Biochemist: One methionine stands out at this site, with binder side chains gathered around it. It belongs to the target, a polymer-forming cytoskeletal protein, or possibly one domain of it.

The target sequence is: MPKNERLEEKMDTVLGAGSEIEGTISVRGGMRIDGKFKGNLNVQGTLVVGKTGNLDGEIHAKEAVIGGILKGTVRIDEKIEFQSGATFEGELVCKGLIVQEGVKFDGTCSMSKREVIHPVPEKKE

The starting minibinder, 73 residues long, is: NPPTITIEPPDEDEDDPVFRFRLVMPKNAAITIWRDDDGRLMIRGKDGREAVMEPDTEFVADGVVFRITALPQ

Here is the predicted structure of the unmutated complex.
Amino acid sequence: MPKNERLEEKMDTVLGAGSEIEGTISVRGGMRIDGKFKGNLNVQGTLVVGKTGNLDGEIHAKEAVIGGILKGTVRIDEKIEFQSGATFEGELVCKGLIVQEGVKFDGTCSMSKREVIHPVPEKKE
Amino acid sequence: NPPTITIEPPDEDEDDPVFRFRLVMPKNAAITIWRDDDGRLMIRGKDGREAVMEPDTEFVADGVVFRITALPQ
């Protein structure tokens, strides 16, 4: 059963309410979105979309907590939680999914397992 | 209308299960979905009831009946 221990990571980047950005963003730590973002987003830590946040595009994060609107193609390495009242539309890949009351979910979810990259077995002499 | 979760059978080349939702989560209900150590899809309600997700079954938790279906072949 997945645990939500990563939500305590430091937030490196915050897109505040009332902001609107389109483009490509890469963040090493966590990111919180309270405004509108459209485009490509890569967050190596935790992505938080606040209740006023609106995120549309191709998104990759380690973990996510969604309180607002999320659309597009989303890959989460670990778990994602949709908090009460959130909206999702699109395609989702994750290891764990939490859906709270009132969430509107319209799309697909593929449940990946955490892949450990193994070298192909090598011949020994 | 009970909330419905539709499971796709895995392709021969893909081990990851896929499911489709088109639902609004009812009041006072919440679900968690994950894969266990054996790769089975698991579902748990807020009340702690938990089951393996199987096509053509119902999962009852939080006072809500969740219908689990499969895509037609």

How do they fit together?

Structural biologist: All the structures and outcomes here are computed, and none is measured. That methionine is the target's Met111. The binder's second strand, including Val18 through Met25, forms backbone hydrogen bonds along the target strand running from Gly102 to Met111. Its third strand pairs with the target's Leu97 and Val99. Each mutation is made on the best design so far, the reference, and judged against it.

Biochemist: The first round is Arg35→Asn. The binder's arginine, in its third strand, lies against the target's Met111 and hydrogen-bonds to that residue's backbone. What happens?

Structural biologist: The modelled interface deteriorates, so arginine stays. Asparagine keeps both interactions and also touches the target's Lys113, so the contacts don't explain the setback.

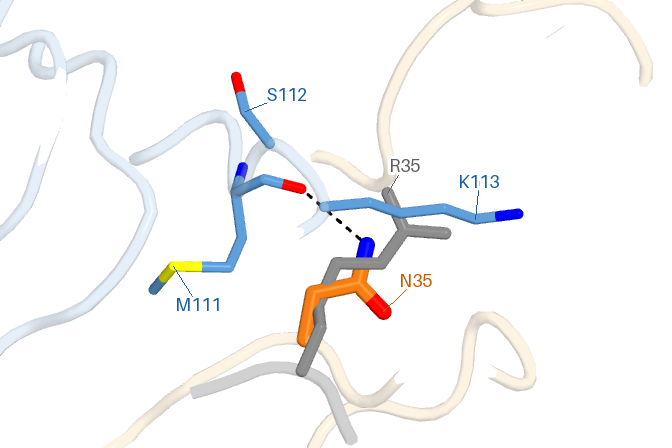
Arg35→Asn beside target Met111, Ser112 and Lys113, with the old side chain gray, the new one orange and the target's residues blue. These views use one predicted model apiece and draw its polar contacts as dashes; the text counts only contacts that most of the models share.

Biochemist: What about Phe19→Trp? This second-strand phenylalanine touches the target's Leu97, Cys109 and Met111, with a backbone hydrogen bond to Cys109.

Structural biologist: It is predicted to be very damaging and is dropped. Tryptophan holds on to Cys109 but loses Leu97 and Met111. The binder's Pro17 also loses its backbone bond to Met111, and its Leu41 no longer touches that methionine. The larger ring probably fits poorly and disturbs its neighbours.

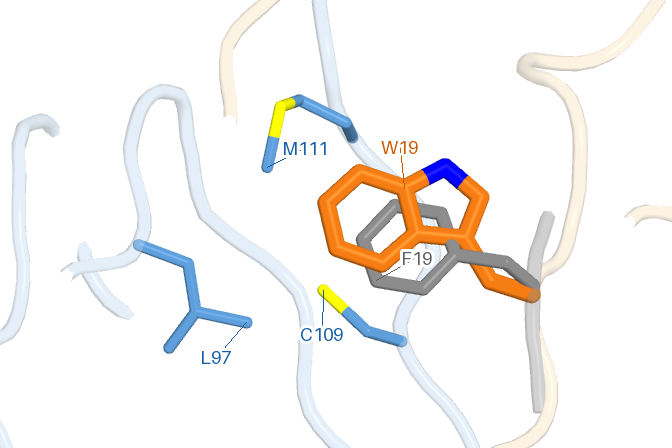
Phe19→Trp with target Leu97, Cys109 and Met111.

Biochemist: On the same strand, Phe21 rests against the target's Leu97 and Phe105 and pairs with the backbone of Gly107. How does Phe21→Ala fare?

Structural biologist: The modelled interface improves, and the Ala21 design becomes the reference. Alanine gives up Leu97 but keeps the Phe105 contact and the Gly107 bond. A small side chain may let the paired strands settle together more comfortably.

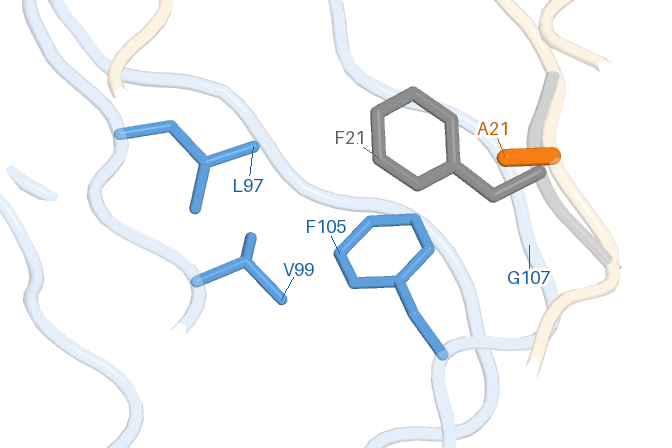
Phe21→Ala among target Leu97, Val99, Phe105 and Gly107.

Biochemist: And Val24→Thr, where the second-strand valine leans on the target's Lys104?

Structural biologist: That is predicted to be tolerated, with no gain, so valine remains. Threonine touches Lys104 and also the target's Gly102. Both side chains are beta-branched and suit a strand, which may make them interchangeable here.

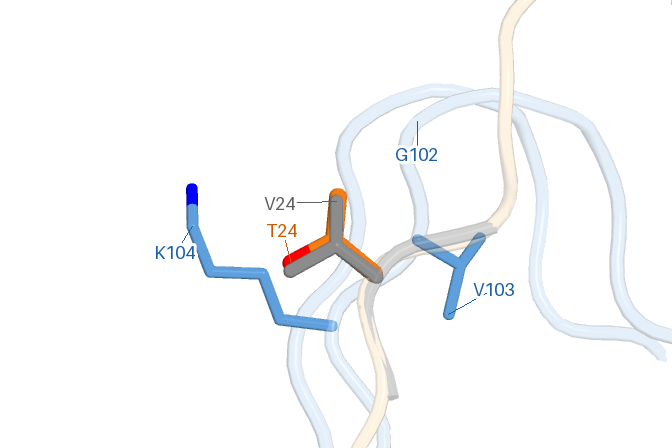
Val24→Thr near target Gly102, Val103 and Lys104.

Biochemist: Ala29 sits in a binder loop, its backbone hydrogen-bonded to that of the target's Glu101. What does Ala29→Lys do?

Structural biologist: The modelled interface deteriorates sharply, and alanine is kept. The backbone bond survives, and the binder's Phe19 gains contact with the target's Phe105. Neither observation accounts for the loss.

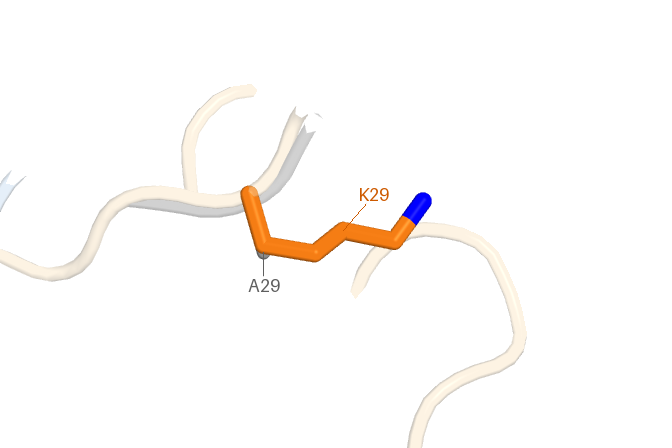
Ala29→Lys, with no target residue close enough to be drawn.

Biochemist: In another loop, the binder's Asp16 touches the target's Met111 and Ser112. What comes of Asp16→Thr?

Structural biologist: The prediction is essentially unchanged, and the reference stands. Threonine keeps Met111 and trades Ser112 for the target's Ser110, suggesting that the negative charge is dispensable.

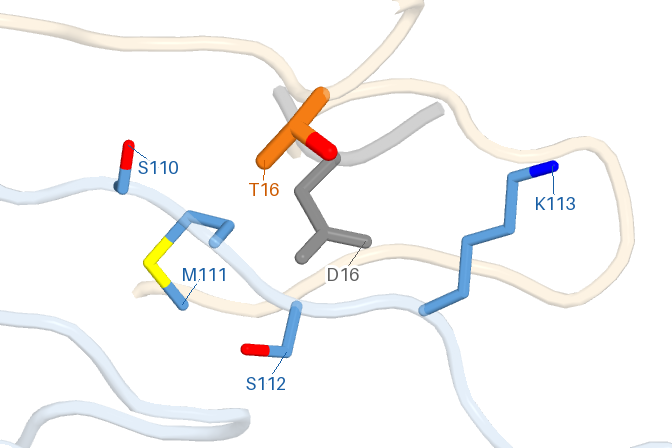
Asp16→Thr beside target Ser110, Met111, Ser112 and Lys113.

Biochemist: Now Ala21→Tyr. The alanine touches the target's Phe105 and bonds to the backbone of Gly107.

Structural biologist: This is predicted to be severely damaging, so Ala21 carries on. Tyrosine has the same partners, which leaves bulk as the likely problem. Alanine does better here than either aromatic residue, and burying a hydroxyl could add to the cost.

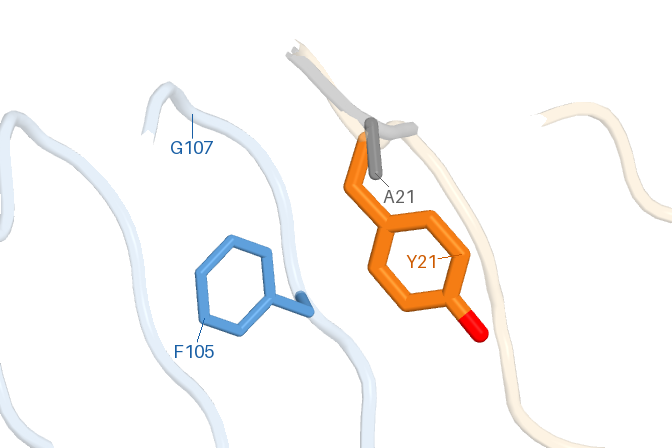
Ala21→Tyr with target Phe105 and Gly107.

Biochemist: How about Thr32→Val, on the third strand, where threonine lies against the target's Ile98?

Structural biologist: The modelled interface holds steady, and threonine is retained. Valine has nearly the same shape and also meets Ile98, so the hydroxyl seems to contribute little.

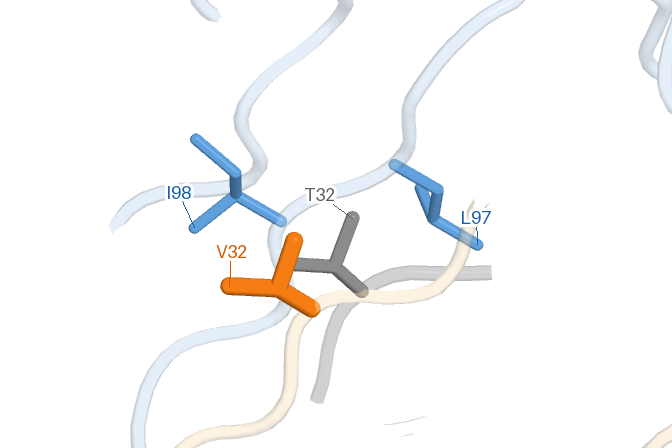
Thr32→Val next to target Leu97 and Ile98.

Biochemist: In the current reference, Phe19 touches the target's Leu97 and Cys109 and bonds to the latter's backbone. What follows from Phe19→Tyr?

Structural biologist: The modelled interface deteriorates badly, so phenylalanine stays. Tyrosine preserves those interactions and adds the target's Met111, but its polar hydroxyl may be costly in such greasy surroundings. Since tryptophan also fares poorly, I infer a snug space suited to a plain phenyl ring.

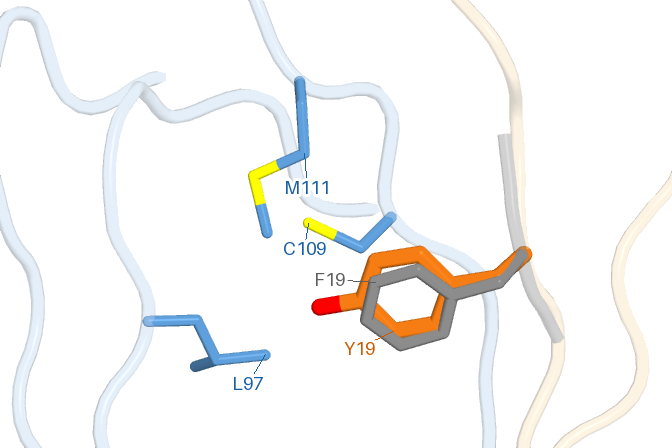
Phe19→Tyr among target Leu97, Cys109 and Met111.

Biochemist: The binder's loop residue Asn28 makes a hydrogen bond from its backbone to the target's Glu101. What about Asn28→Tyr?

Structural biologist: It is predicted to be highly damaging and is discarded. Tyrosine only grazes Glu101, the bond disappears, and the binder shifts on the target. Packing is also lost between binder Arg22 and target Asp106, and between binder Met25 and target Gln100. Asparagine readily adopts turn conformations, so it may support a loop shape that tyrosine cannot.

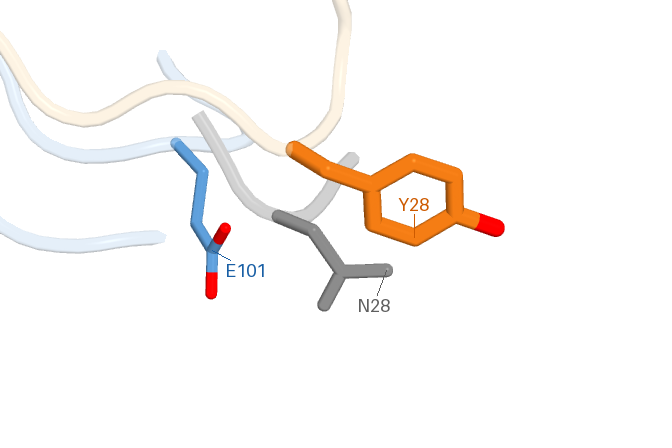
Asn28→Tyr beside target Glu101.

Biochemist: And Arg20→Asn? That second-strand arginine rests on the target's Thr108.

Structural biologist: The mutation is predicted to be tolerated, without displacing the reference. Asparagine still touches Thr108, so neither length nor positive charge appears necessary.

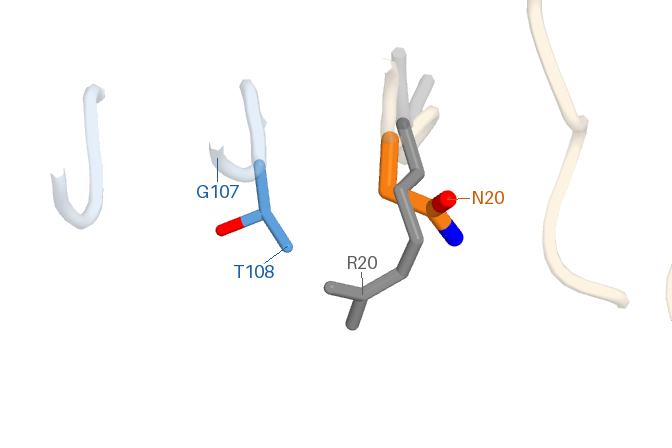
Arg20→Asn near target Gly107 and Thr108.

Biochemist: What does Asp16→Asn do to the loop position that meets the target's Met111 and Ser112?

Structural biologist: The modelled interface is about as good as before, and aspartate remains. Asparagine keeps both contacts, while farther along the binder's Leu23 comes to touch the target's Phe105. Again the charge seems unimportant.

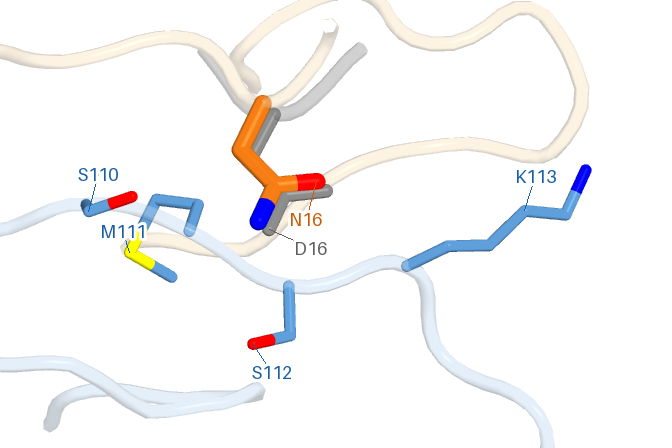
Asp16→Asn with target Ser110, Met111, Ser112 and Lys113.

Biochemist: Met25, on the second strand, lies across the target's Val99, Gln100 and Glu101 and makes backbone bonds with Gly102 and Val103. How does Met25→Tyr turn out?

Structural biologist: The modelled interface deteriorates greatly, and methionine is kept. Tyrosine retains the packing but loses those backbone bonds, and the binder's Asn28 loses its bond to Glu101. New contacts from binder Leu23 to target Phe105 and from binder Ile33 to target Leu97 don't compensate. Flexible methionine can probably follow the target's turn, whereas a rigid ring pushes the backbones out of alignment.

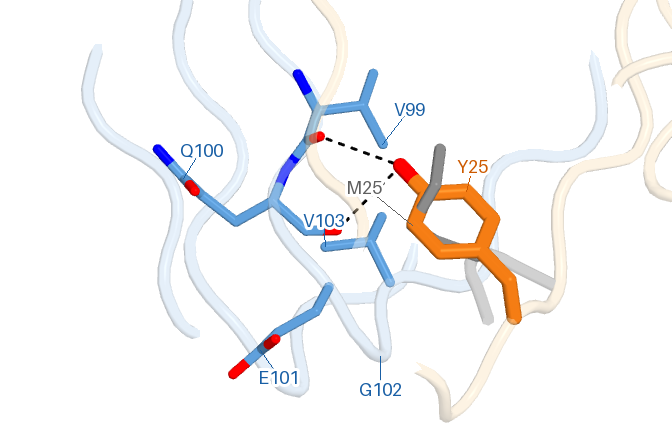
Met25→Tyr against target Val99, Gln100, Glu101, Gly102 and Val103.

Biochemist: What about Ala29→Glu, at the loop alanine whose backbone pairs with the target's Glu101?

Structural biologist: It is predicted to be tolerated, though the reference keeps alanine. The backbone bond persists. Because glutamate is also long, size alone is unlikely to explain the lysine result.

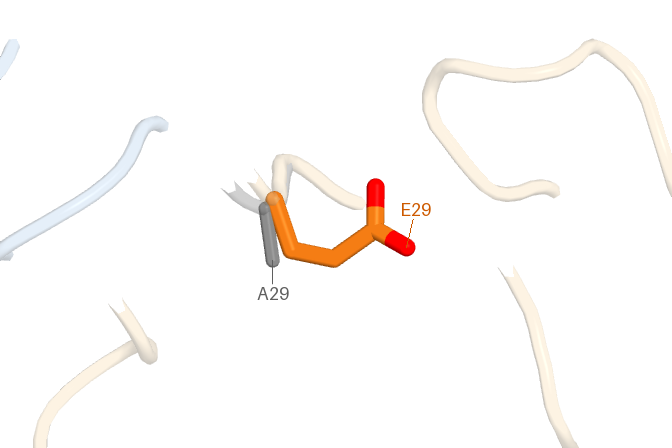
Ala29→Glu, with no target residue near enough to appear.

Biochemist: The binder's Val18, in the second strand, touches the target's Ser110. What happens with Val18→Ile?

Structural biologist: The prediction hardly moves, so valine stays. Isoleucine meets the same serine, and its extra carbon apparently finds nothing useful to do.

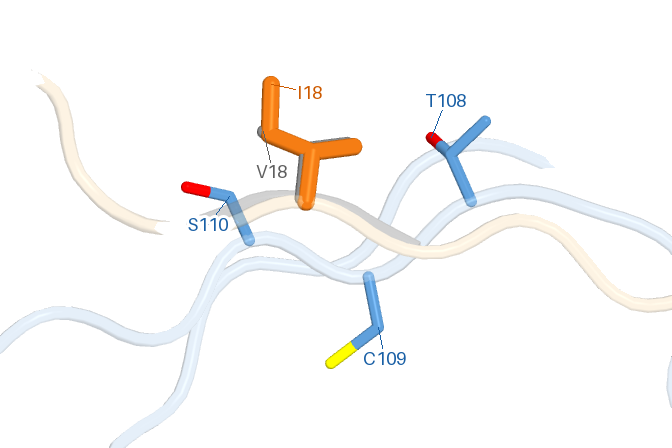
Val18→Ile alongside target Thr108, Cys109 and Ser110.

Biochemist: Asp16→Ile puts a hydrophobic residue where aspartate touches the target's Met111 and Ser112. What is the effect?

Structural biologist: It is predicted to be tolerated, and the reference is unchanged. Isoleucine keeps only Ser112. With threonine and asparagine also neutral, this position looks fairly indifferent to side-chain chemistry.

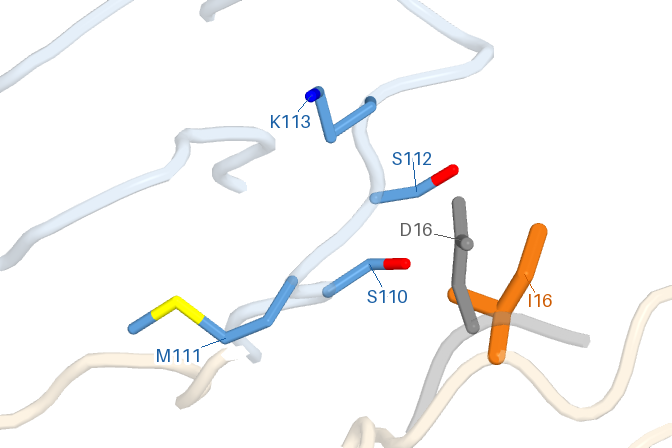
Asp16→Ile near target Ser110, Met111, Ser112 and Lys113.

Biochemist: And Thr32→Ser, removing a methyl from the residue that rests on the target's Ile98?

Structural biologist: The modelled interface comes out much the same, so threonine remains. Serine merely brushes the target's Leu97 and Ile98. Taken with the valine result, that suggests this side-chain contact carries little weight.

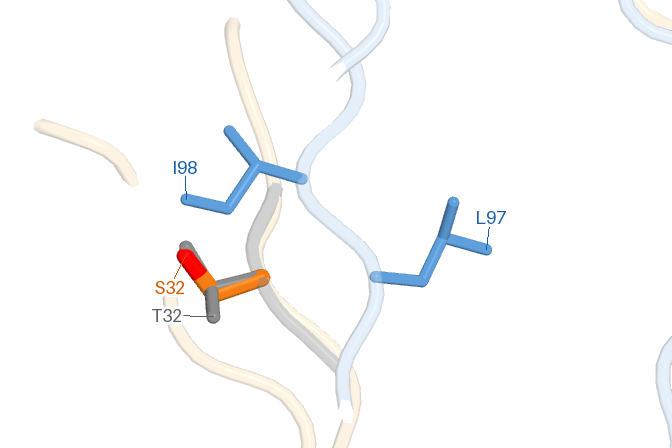
Thr32→Ser with target Leu97 and Ile98.

Biochemist: What does Ala29→Arg do, where alanine has its backbone bond to the target's Glu101?

Structural biologist: That is predicted to be strongly damaging and is not adopted. As with lysine, the bond holds and binder Phe19 picks up target Phe105. Both positive residues do badly while glutamate is neutral, so I suspect charge. The contacts offer no mechanism, though, and the acidic Glu101 might have suggested the opposite.

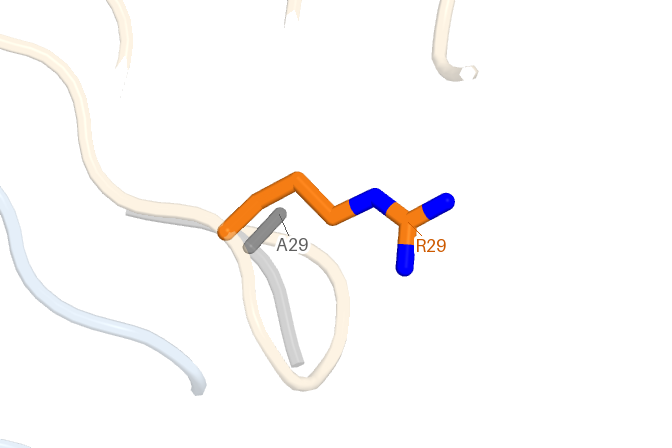
Ala29→Arg, with no target residue within drawing range.

Biochemist: Leu23, on the second strand, pairs with the backbone of the target's Phe105. How does Leu23→Phe fare?

Structural biologist: It is predicted to be advantageous, and this design becomes the reference. Phenylalanine keeps the backbone bond and now also packs against Phe105. Aromatic contact probably reinforces the strand pairing by covering more hydrophobic surface.

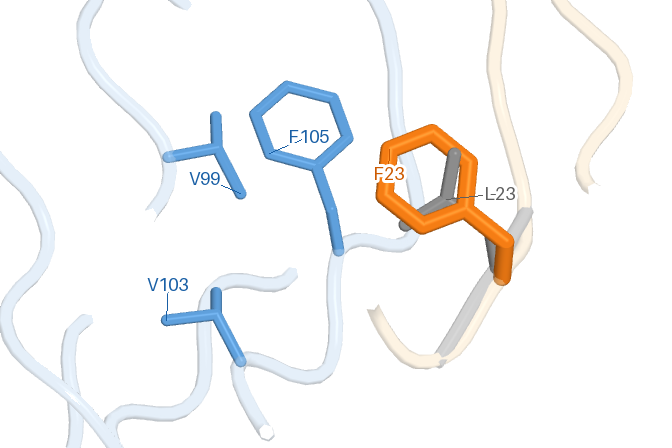
Leu23→Phe among target Val99, Val103 and Phe105.

Biochemist: Which design is best overall?

Structural biologist: The one carrying Phe21→Ala/Leu23→Phe. It is predicted to be far better than the starting design, and its interface is modelled with confidence.

Its sequence is: NPPTITIEPPDEDEDDPVFRARFVMPKNAAITIWRDDDGRLMIRGKDGREAVMEPDTEFVADGVVFRITALPQ

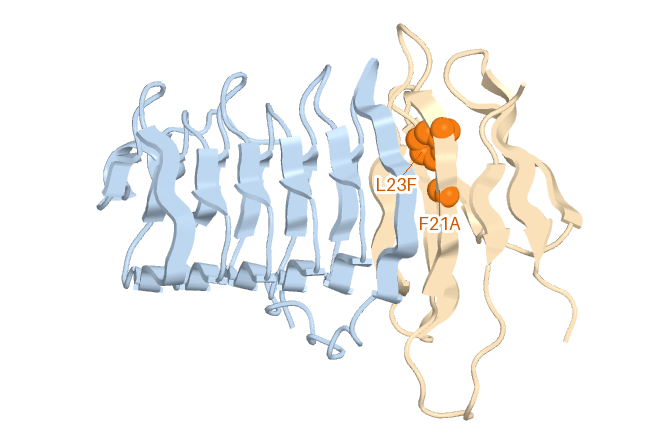
The whole final complex, with the target pale blue, the binder pale orange and the side chains changed by Phe21→Ala/Leu23→Phe as orange spheres.

Biochemist: So what does this target want from a binder?

Structural biologist: The predictions favor backbone pairing along both target strands. Binder positions 17, 19, 21, 23 and 25 follow the target from Met111 back to Gly102, positions 31 and 33 pair with Val99 and Leu97, and the loop at 28 and 29 holds Glu101.

On that framework, they favor side chains of carefully matched size: phenylalanine at binder position 19 against the target's Leu97, Cys109 and Met111, then a small alanine at 21 and a phenylalanine at 23, both against the target's Phe105. They also favor keeping the binder's flexible Met25 and its Asn28 at the target's turn, and its Arg35 beside Met111. Binder positions 16, 18, 20, 24 and 32 accept the substitutions tried, without benefit.

The things to avoid in the binder, by these predictions, are tryptophan or tyrosine at 19, an aromatic ring at 21, tyrosine at 25 or 28, a positive charge at 29 and asparagine at 35. An added contact is no guarantee of improvement, and it seems to help only when the side chain suits its space and the backbone pairing stays intact.